A two-helix minibinder against a GYD family protein

The starting design was a 63-residue minibinder that laid two helices against a GYD family protein from a Rhodospirillaceae bacterium. Every structure and change in binding described here was computed by a model, not measured.

Target sequence: MATFIMLMNLTDEGIKGIKDAAARRAEAEKILGQLGGEIKASYMTMGSFDRVIVVDFPDGNGMAKFAIALGSRGFARSTTLRAFDTDEAAAIIAGAP

Starting design: SEELRRMGKAVYFQVEGLNDFIRKLEKNNDPNSPEAKRIRKGAQKEIEKLYAVMDKLIELDKQ

Here is the predicted structure of the unmutated complex.
Amino acid sequence: MATFIMLMNLTDEGIKGIKDAAARRAEAEKILGQLGGEIKASYMTMGSFDRVIVVDFPDGNGMAKFAIALGSRGFARSTTLRAFDTDEAAAIIAGAP
Amino acid sequence: SEELRRMGKAVYFQVEGLNDFIRKLEKNNDPNSPEAKRIRKGAQKEIEKLYAVMDKLIELDKQ
């Protein structure tokens, strides 16, 4: 499993469509599960982003498909980071040529 | 406007919190008990008020 951090902003369409928000969340959770993803943490945030989600996927292809699926619906925009914990980062640094 | 967008986000997240509360109530309790029905009805009334606030914000944003 690889860890990603998804930084999200609601679009104007997403905010105005508040009456459909519960159904949209249920659909998004279904898509995430179908792609093999797992939510590790989810936060409403103040500042530059509206929501931050920590997710695990088997690989980056599943994460990319999930980001495309969410973005294509027009209710949120996202920026995705590949994240490494301290031990993973140390191993990557040690193995770099 | 930025202020109307900020207000819309606040309303959006309040509704999201109430929907999460209802979902947890129904998952952890008998959804047909008199107490669960009363609590859900109260939460739904608050959600409807927040929908009306959002409708007003949308109307103001068209100006």

The binder's Tyr12, Tyr51 and Met54 gathered around the target's helical Ile18, with Tyr12 and Met54 also covering its Ile15. Binder Phe13 lay against the target's Leu10, Met44 and Asp50. Salt bridges ringed this hydrophobic center. On the binder's first helix, Arg5, Lys9, Glu16 and Asp20 paired with the target's Asp12, Asp50, Arg51 and Arg25, respectively. On the second, Asp55 and Glu's shorter relative Asp61 paired with the target's Lys19 and Lys16. Each trial changed the binder in the best design so far, which I call the template.

The first trial made Tyr51→Phe and Asp61→Glu, which according to the model increased binding. The phenylalanine kept the packing against the target's Ile18 and Lys19, and the glutamate kept the salt bridge to its Lys16. A less polar ring or a longer acid may have fitted better, but the unchanged contacts did not say which. Both changes entered the template.

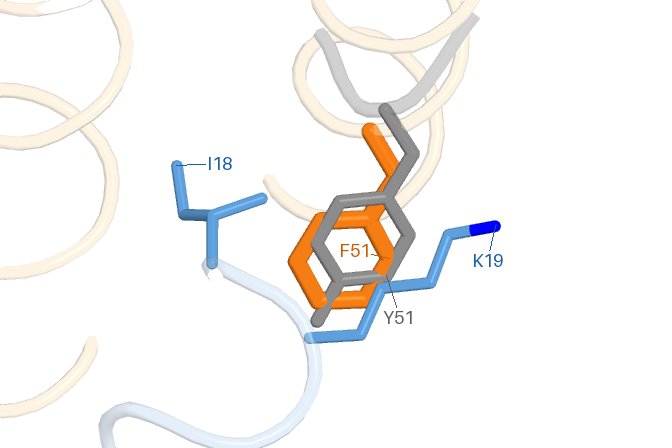
Tyr51→Phe beside the target's Ile18 and Lys19, with the old side chain gray, the new one orange and target residues blue. Dashes in these pictures mark polar contacts in a single prediction; some don't hold up in repeat predictions, and the text doesn't count them.

The second trial combined Phe13→Met, Glu16→Asn, Phe51→His and Glu61→Asn, and the model suggested much looser binding than the template's. It could not place the binder reliably. Two packing phenylalanines had gone, along with the acids that paired with the target's Arg25, Arg51 and Lys16, so no single loss could be blamed.

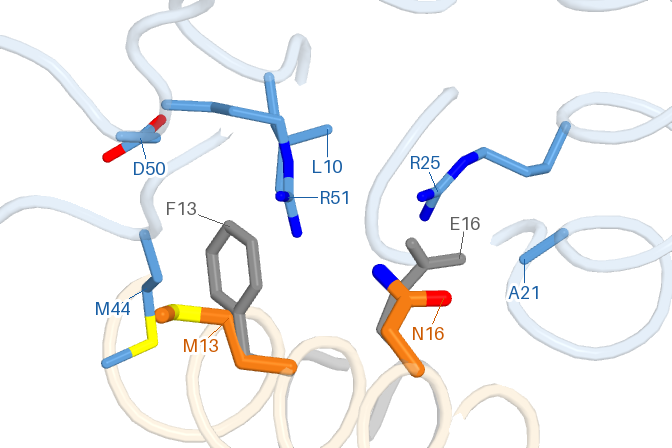
Phe13→Met and Glu16→Asn, overlaid on the earlier pose, near the target's Leu10, Arg25, Met44 and Arg51.

Phe13→Tyr was assessed alone in the third trial, and its predicted binding was weaker than the template's. The tyrosine still touched the target's Met44 and Asp50 and added a hydrogen bond to Asp50, but lost contact with Leu10 and Arg51. The new bond apparently did not pay for the lost packing, and phenylalanine stayed.

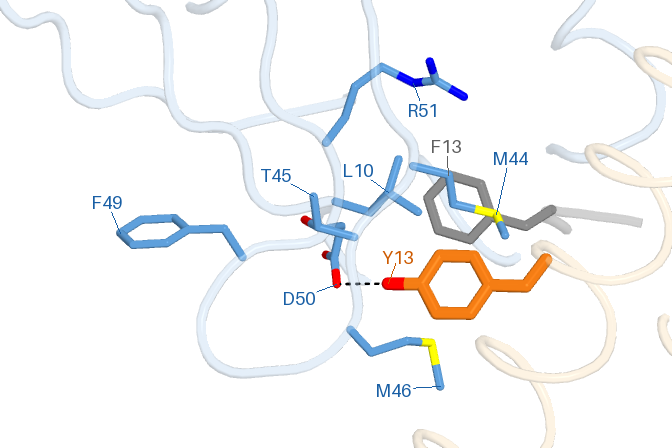
Phe13→Tyr among the target's Leu10, Met44, Asp50 and Arg51.

Given Asp20→Val and Asp55→Asn in the fourth trial, the model expected greatly diminished binding. The two aspartates had paired with the target's Arg25 and Lys19, one from each binder helix. With both neutralized, no dependable complex emerged, which suggests that at least one of these acids mattered.

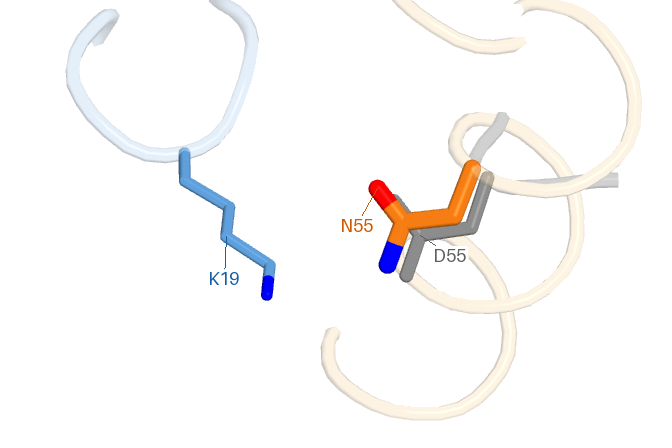
Asp55→Asn beside the target's Lys19.

The fifth trial brought Lys9→Glu, Phe13→Tyr, Glu16→Asn and Glu61→Arg, which sharply decreased predicted binding. The binder's position became uncertain. In the template's arrangement, the reversed charges would have put an acid by the target's Asp50 and a base by its Lys16, plausibly compounding the cost already seen for tyrosine at binder position 13.

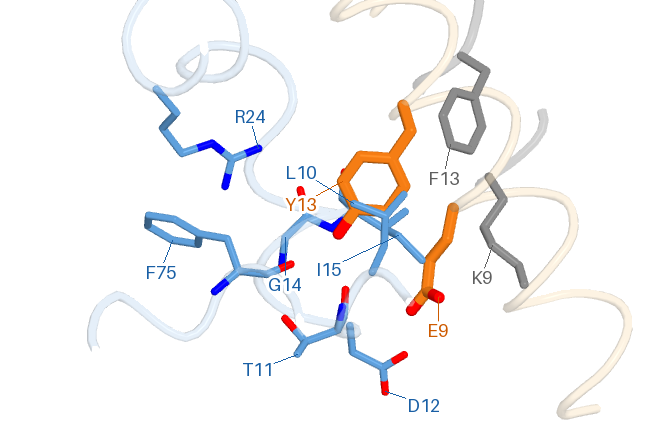
Phe13→Tyr and Lys9→Glu, overlaid on the earlier pose, with the target's Leu10, Asp12, Ile15 and Arg24.

In the sixth trial, Lys9→Tyr, Phe13→Asp, Glu16→Gln and Phe51→Trp loosened the modeled binding severely. There was no trustworthy arrangement to inspect. An aspartate where a ring had packed on the target's Leu10 and Met44, next to its acidic Asp50, was one likely problem. The binder also gave up the salt bridges from positions 9 and 16.

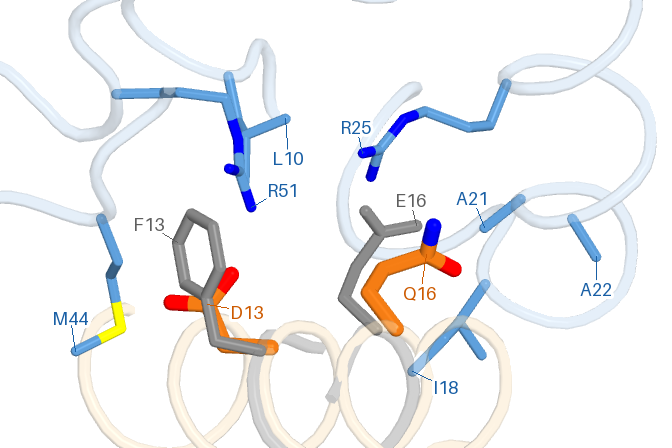
Phe13→Asp and Glu16→Gln, overlaid on the earlier pose, near the target's Leu10, Arg25, Met44 and Arg51.

The seventh trial paired Glu16→Arg with Glu61→Trp, and computed binding was far weaker than the template's. The model settled on no clear placement. Arginine would have faced the target's Arg25 and Arg51, trading attraction for repulsion, while tryptophan could not replace the salt bridge to its Lys16.

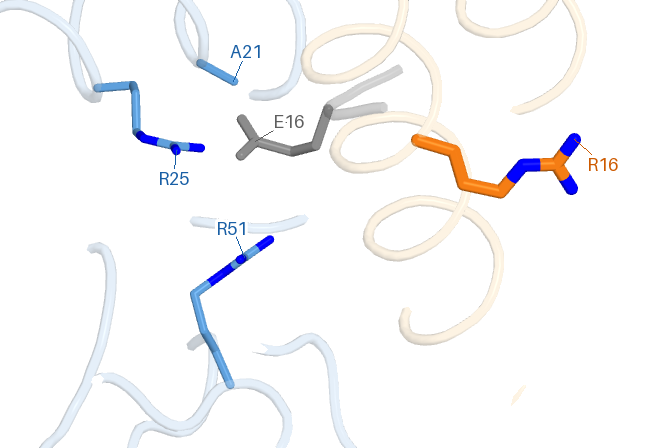
Glu16→Arg, overlaid on the earlier pose, with the target's Ala21, Arg25 and Arg51.

With Lys9→Gln alone in the eighth trial, the model expected diminished binding. The lysine had packed on the target's Ile15 and formed a salt bridge with its Asp50, whereas glutamine offered only a hydrogen bond to Asp50. Binder Arg5 and Arg23 picked up salt bridges to the target's Asp50 and Glu29, but these apparently did not compensate. Lysine was retained.

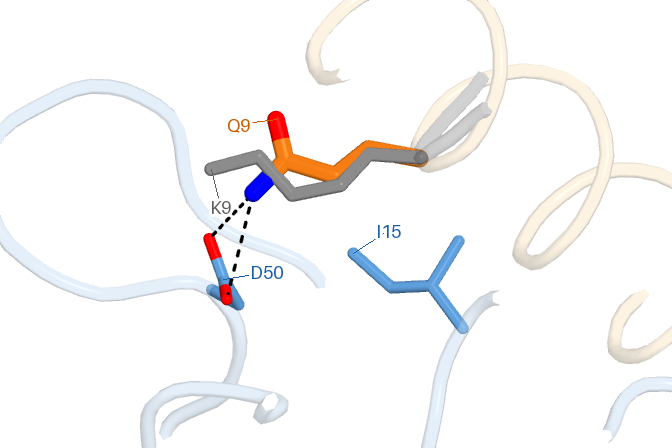
Lys9→Gln with the target's Ile15 and Asp50.

The ninth trial was Gly8→Met, which increased binding according to the model. Glycine had only grazed the target's Ile15, while methionine reached across to pack on its Lys16. Binder Arg5 and Val15 lost packing on the target's Ile15 and Ile18, so the new contact seems to have outweighed them. Methionine also favors a helix more than glycine does, which may have helped. Met8 joined the template.

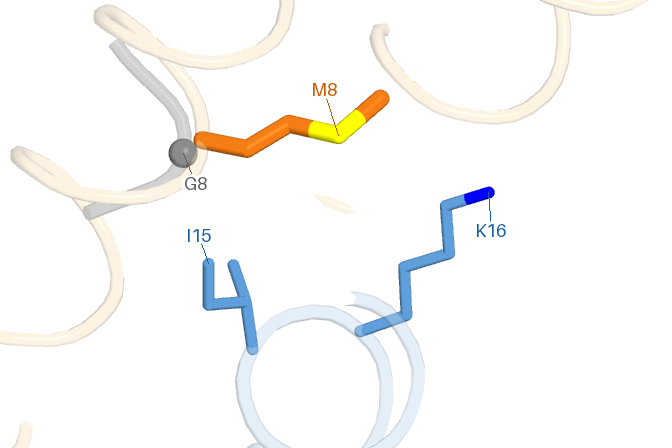
Gly8→Met beside the target's Ile15 and Lys16.

For the tenth trial's Arg5→Asn and Glu16→Lys, the modeled complex suggested looser binding. Arginine had held the target's Asp12 by a salt bridge and its Leu10 backbone by a hydrogen bond, but asparagine hardly reached the surface. The lysine replaced a salt bridge to the target's Arg51 with a like charge near Arg25 and Arg51. Binder Tyr12 also slipped off the target's Ala21.

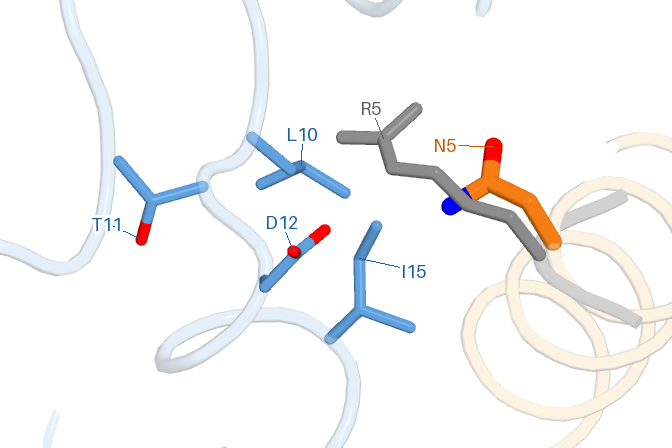
Arg5→Asn near the target's Leu10, Asp12 and Ile15.

The eleventh trial's variant carried Lys9→Trp, Tyr12→Glu, Glu16→Leu and Asn19→Leu, and its predicted binding was much weaker. No convincing complex was found. Binder Tyr12 had spanned the target's Leu10, Ile15, Ile18 and Ala21, a nonpolar patch ill suited to glutamate. The salt bridges to the target's Asp50 and Arg51 were removed too, so the tyrosine's share was unknown.

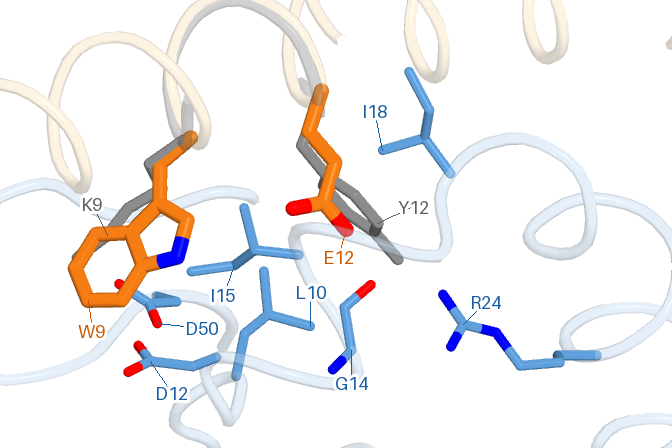
Tyr12→Glu and Lys9→Trp, overlaid on the earlier pose, with the target's Leu10, Ile15, Ile18 and Asp50.

Given Arg5→Lys, Met8→Arg, Lys9→His and Phe51→Asn in the twelfth trial, the model expected a steep fall in binding. It could no longer seat the binder with confidence. Arginine would have put a positive charge where methionine packed on the target's Lys16, and asparagine removed the ring covering its Ile18 and Lys19. Histidine was probably also a poorer partner for the target's Asp50.

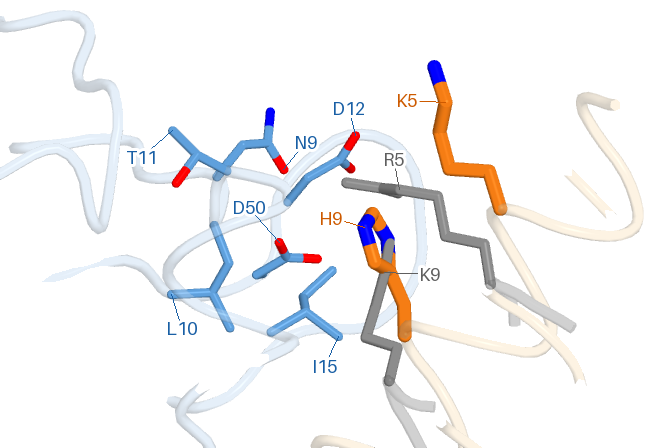
Lys9→His and Arg5→Lys near the target's Leu10, Asp12, Ile15 and Asp50.

The thirteenth trial made Glu16→Gln and Arg23→Trp, which greatly decreased predicted binding. The docking was too uncertain to read. Glutamine gave up the salt bridge to the target's Arg51. Binder Arg23 had packed on the target's Arg25 despite their like charges, and any relief from removing that repulsion did not rescue the pair.

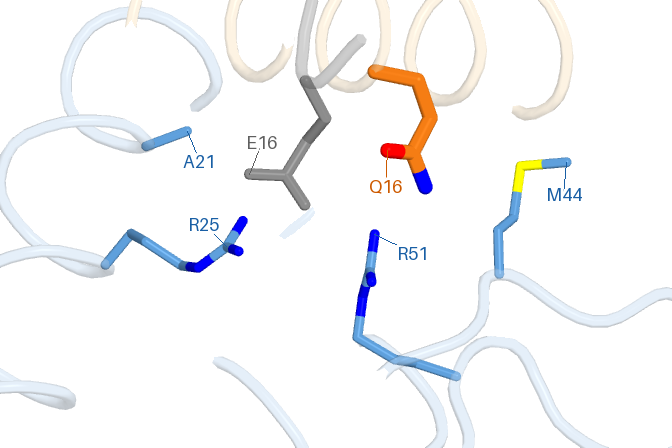
Glu16→Gln, overlaid on the earlier pose, near the target's Arg25, Met44 and Arg51.

In the fourteenth trial, the model suggested that Gln44→Lys and Met54→Phe loosened binding drastically. Neither new side chain could be placed reliably against the target. Binder Gln44 had made no lasting contact, while Met54 packed on the target's Ile15 and Ile18. I suspect the rigid ring fitted badly where a flexible chain had been, though it was not tested alone.

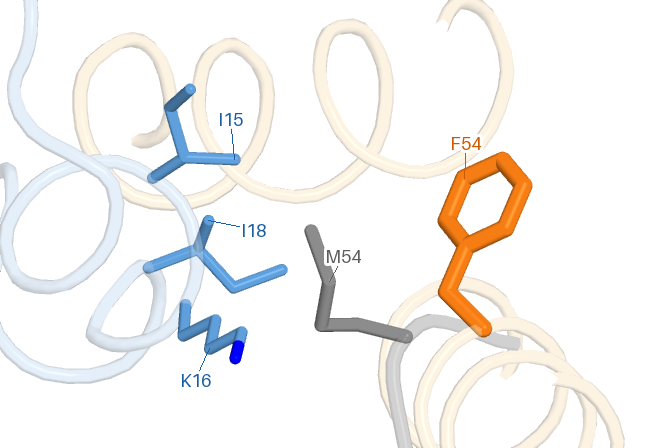
Met54→Phe, overlaid on the earlier pose, with the target's Ile15, Lys16 and Ile18.

The fifteenth trial assessed Asn19→Asp, and predicted binding was about on par with the template's. Both side chains merely brushed the target's Ala22, so the added charge had little to act on. Binder Val15 regained packing on the target's Ile18, while binder Arg23 lost it on Arg25. The template kept asparagine.

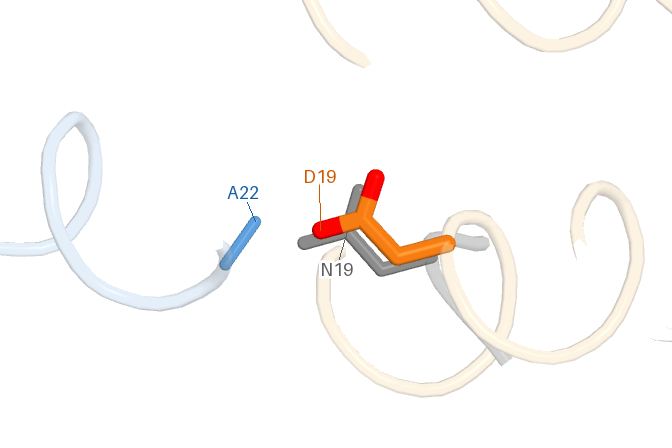
Asn19→Asp beside the target's Ala22.

Given Arg5→Met, Val15→Tyr, Glu16→Ser and Lys62→Glu in the sixteenth trial, the model expected improved binding. Methionine exchanged arginine's polar contacts for packing on the target's Asp12 and Ile15. Where valine had scarcely touched the target's Ile18, tyrosine packed on Ile18 and Ala21 and hydrogen-bonded to the Ala22 backbone. Serine made a hydrogen bond to the target's Arg51, and binder Asp20 took over the salt bridge to it. Binder Phe13 shifted from the target's Leu10 to its Met46, and position 62 stayed out of contact.

The handover to binder Asp20 may explain why losing Glu16 was tolerated here, although no change could be credited separately. All four entered the template.

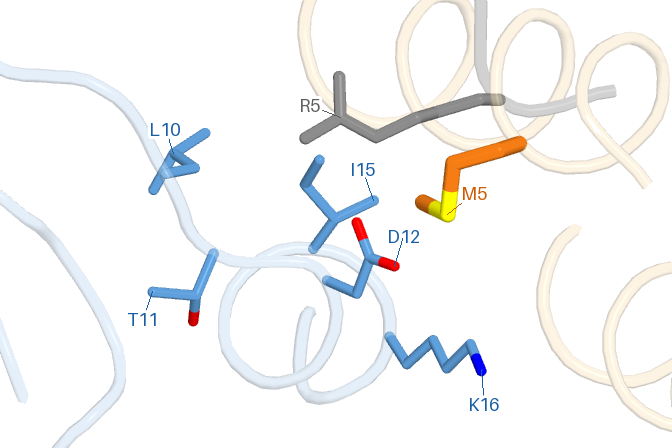
Arg5→Met near the target's Leu10, Asp12, Ile15 and Lys16.

The seventeenth trial applied Tyr15→Val, Arg23→Lys, Arg38→Lys and Met54→Gln, which decreased binding according to the model. Valine lost the tyrosine's packing and backbone hydrogen bond. Glutamine still touched the target's Ile18 but traded packing on its Ile15 for a backbone hydrogen bond. Binder Lys23 kept the template's salt bridge to the target's Glu29, and position 38 stayed clear of the interface. The binder's Ser16 and Asp20 both lost the target's Arg51, and small packing gains elsewhere apparently fell short.

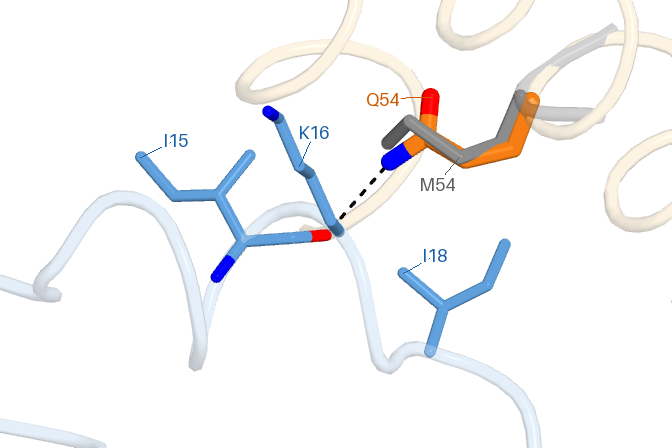
Met54→Gln with the target's Ile15, Lys16 and Ile18.

The eighteenth trial combined Tyr15→Leu, Arg23→Asp, Met54→Trp and Glu61→Asp, and the model suggested far looser binding. It gave no credible binding mode. Leucine could not make tyrosine's hydrogen bond, and an aspartate at binder position 23 could not pair with the target's Glu29. Tryptophan may have crowded the target's Ile15 and Ile18, echoing the trial with phenylalanine there.

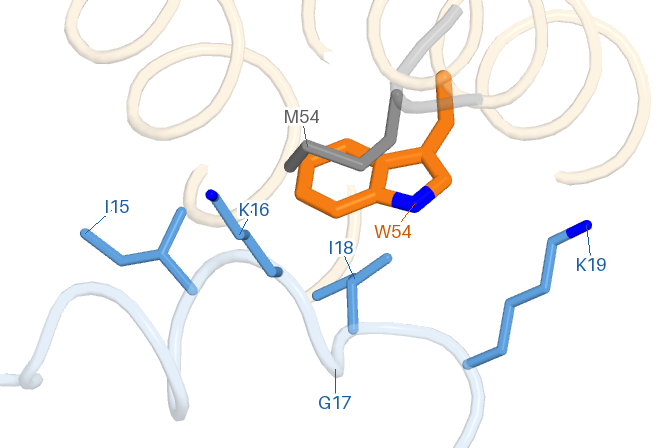
Met54→Trp near the target's Ile15, Lys16, Ile18 and Lys19.

The best design was the template from the sixteenth trial, with a confidently modeled interface and predicted binding far stronger than the start's. It carried Arg5→Met, Gly8→Met, Val15→Tyr, Glu16→Ser, Tyr51→Phe, Asp61→Glu and Lys62→Glu.

Final design: SEELMRMMKAVYFQYSGLNDFIRKLEKNNDPNSPEAKRIRKGAQKEIEKLFAVMDKLIELEEQ

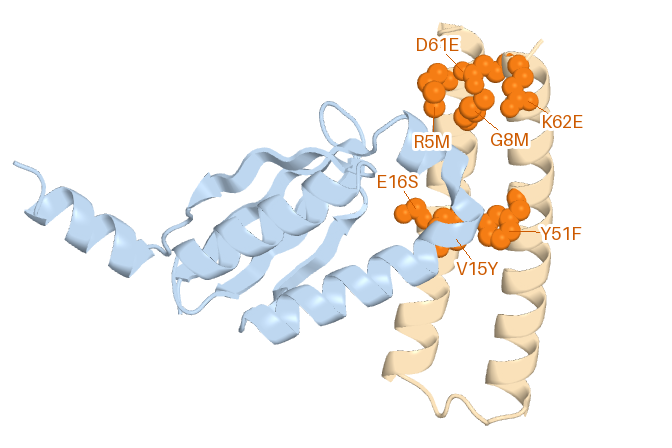
The whole final complex, with the target pale blue, the binder pale orange and side chains that differ from the start as orange spheres.

For this target, the predictions favor broad hydrophobic cover of its Ile15, Ile18 and Ala21, supplied by the binder's Tyr12, Tyr15, Phe51 and a flexible Met54. The binder's Met5 extends that cover, while its Met8 and Ile58 pack on the target's Lys16. Around the rim, they favor matched charges: binder Lys9 for the target's Asp50, Asp20 for its Arg25 and Arg51, Arg23 for its Glu29, Asp55 for its Lys19 and Glu61 for its Lys16. A small hydrogen-bonding residue can serve at binder position 16, at least when Asp20 reaches the target's Arg51.

Single changes give the firmest support to the binder's Met8, Lys9 and Phe13, with phenylalanine preferred over tyrosine. The combined trials argue more tentatively against positive charge facing the target's Lys16, Arg25 or Arg51, acids or small polar groups in place of the packing rings, large aromatics at binder position 54, and neutralizing the binder's Asp20 and Asp55 together.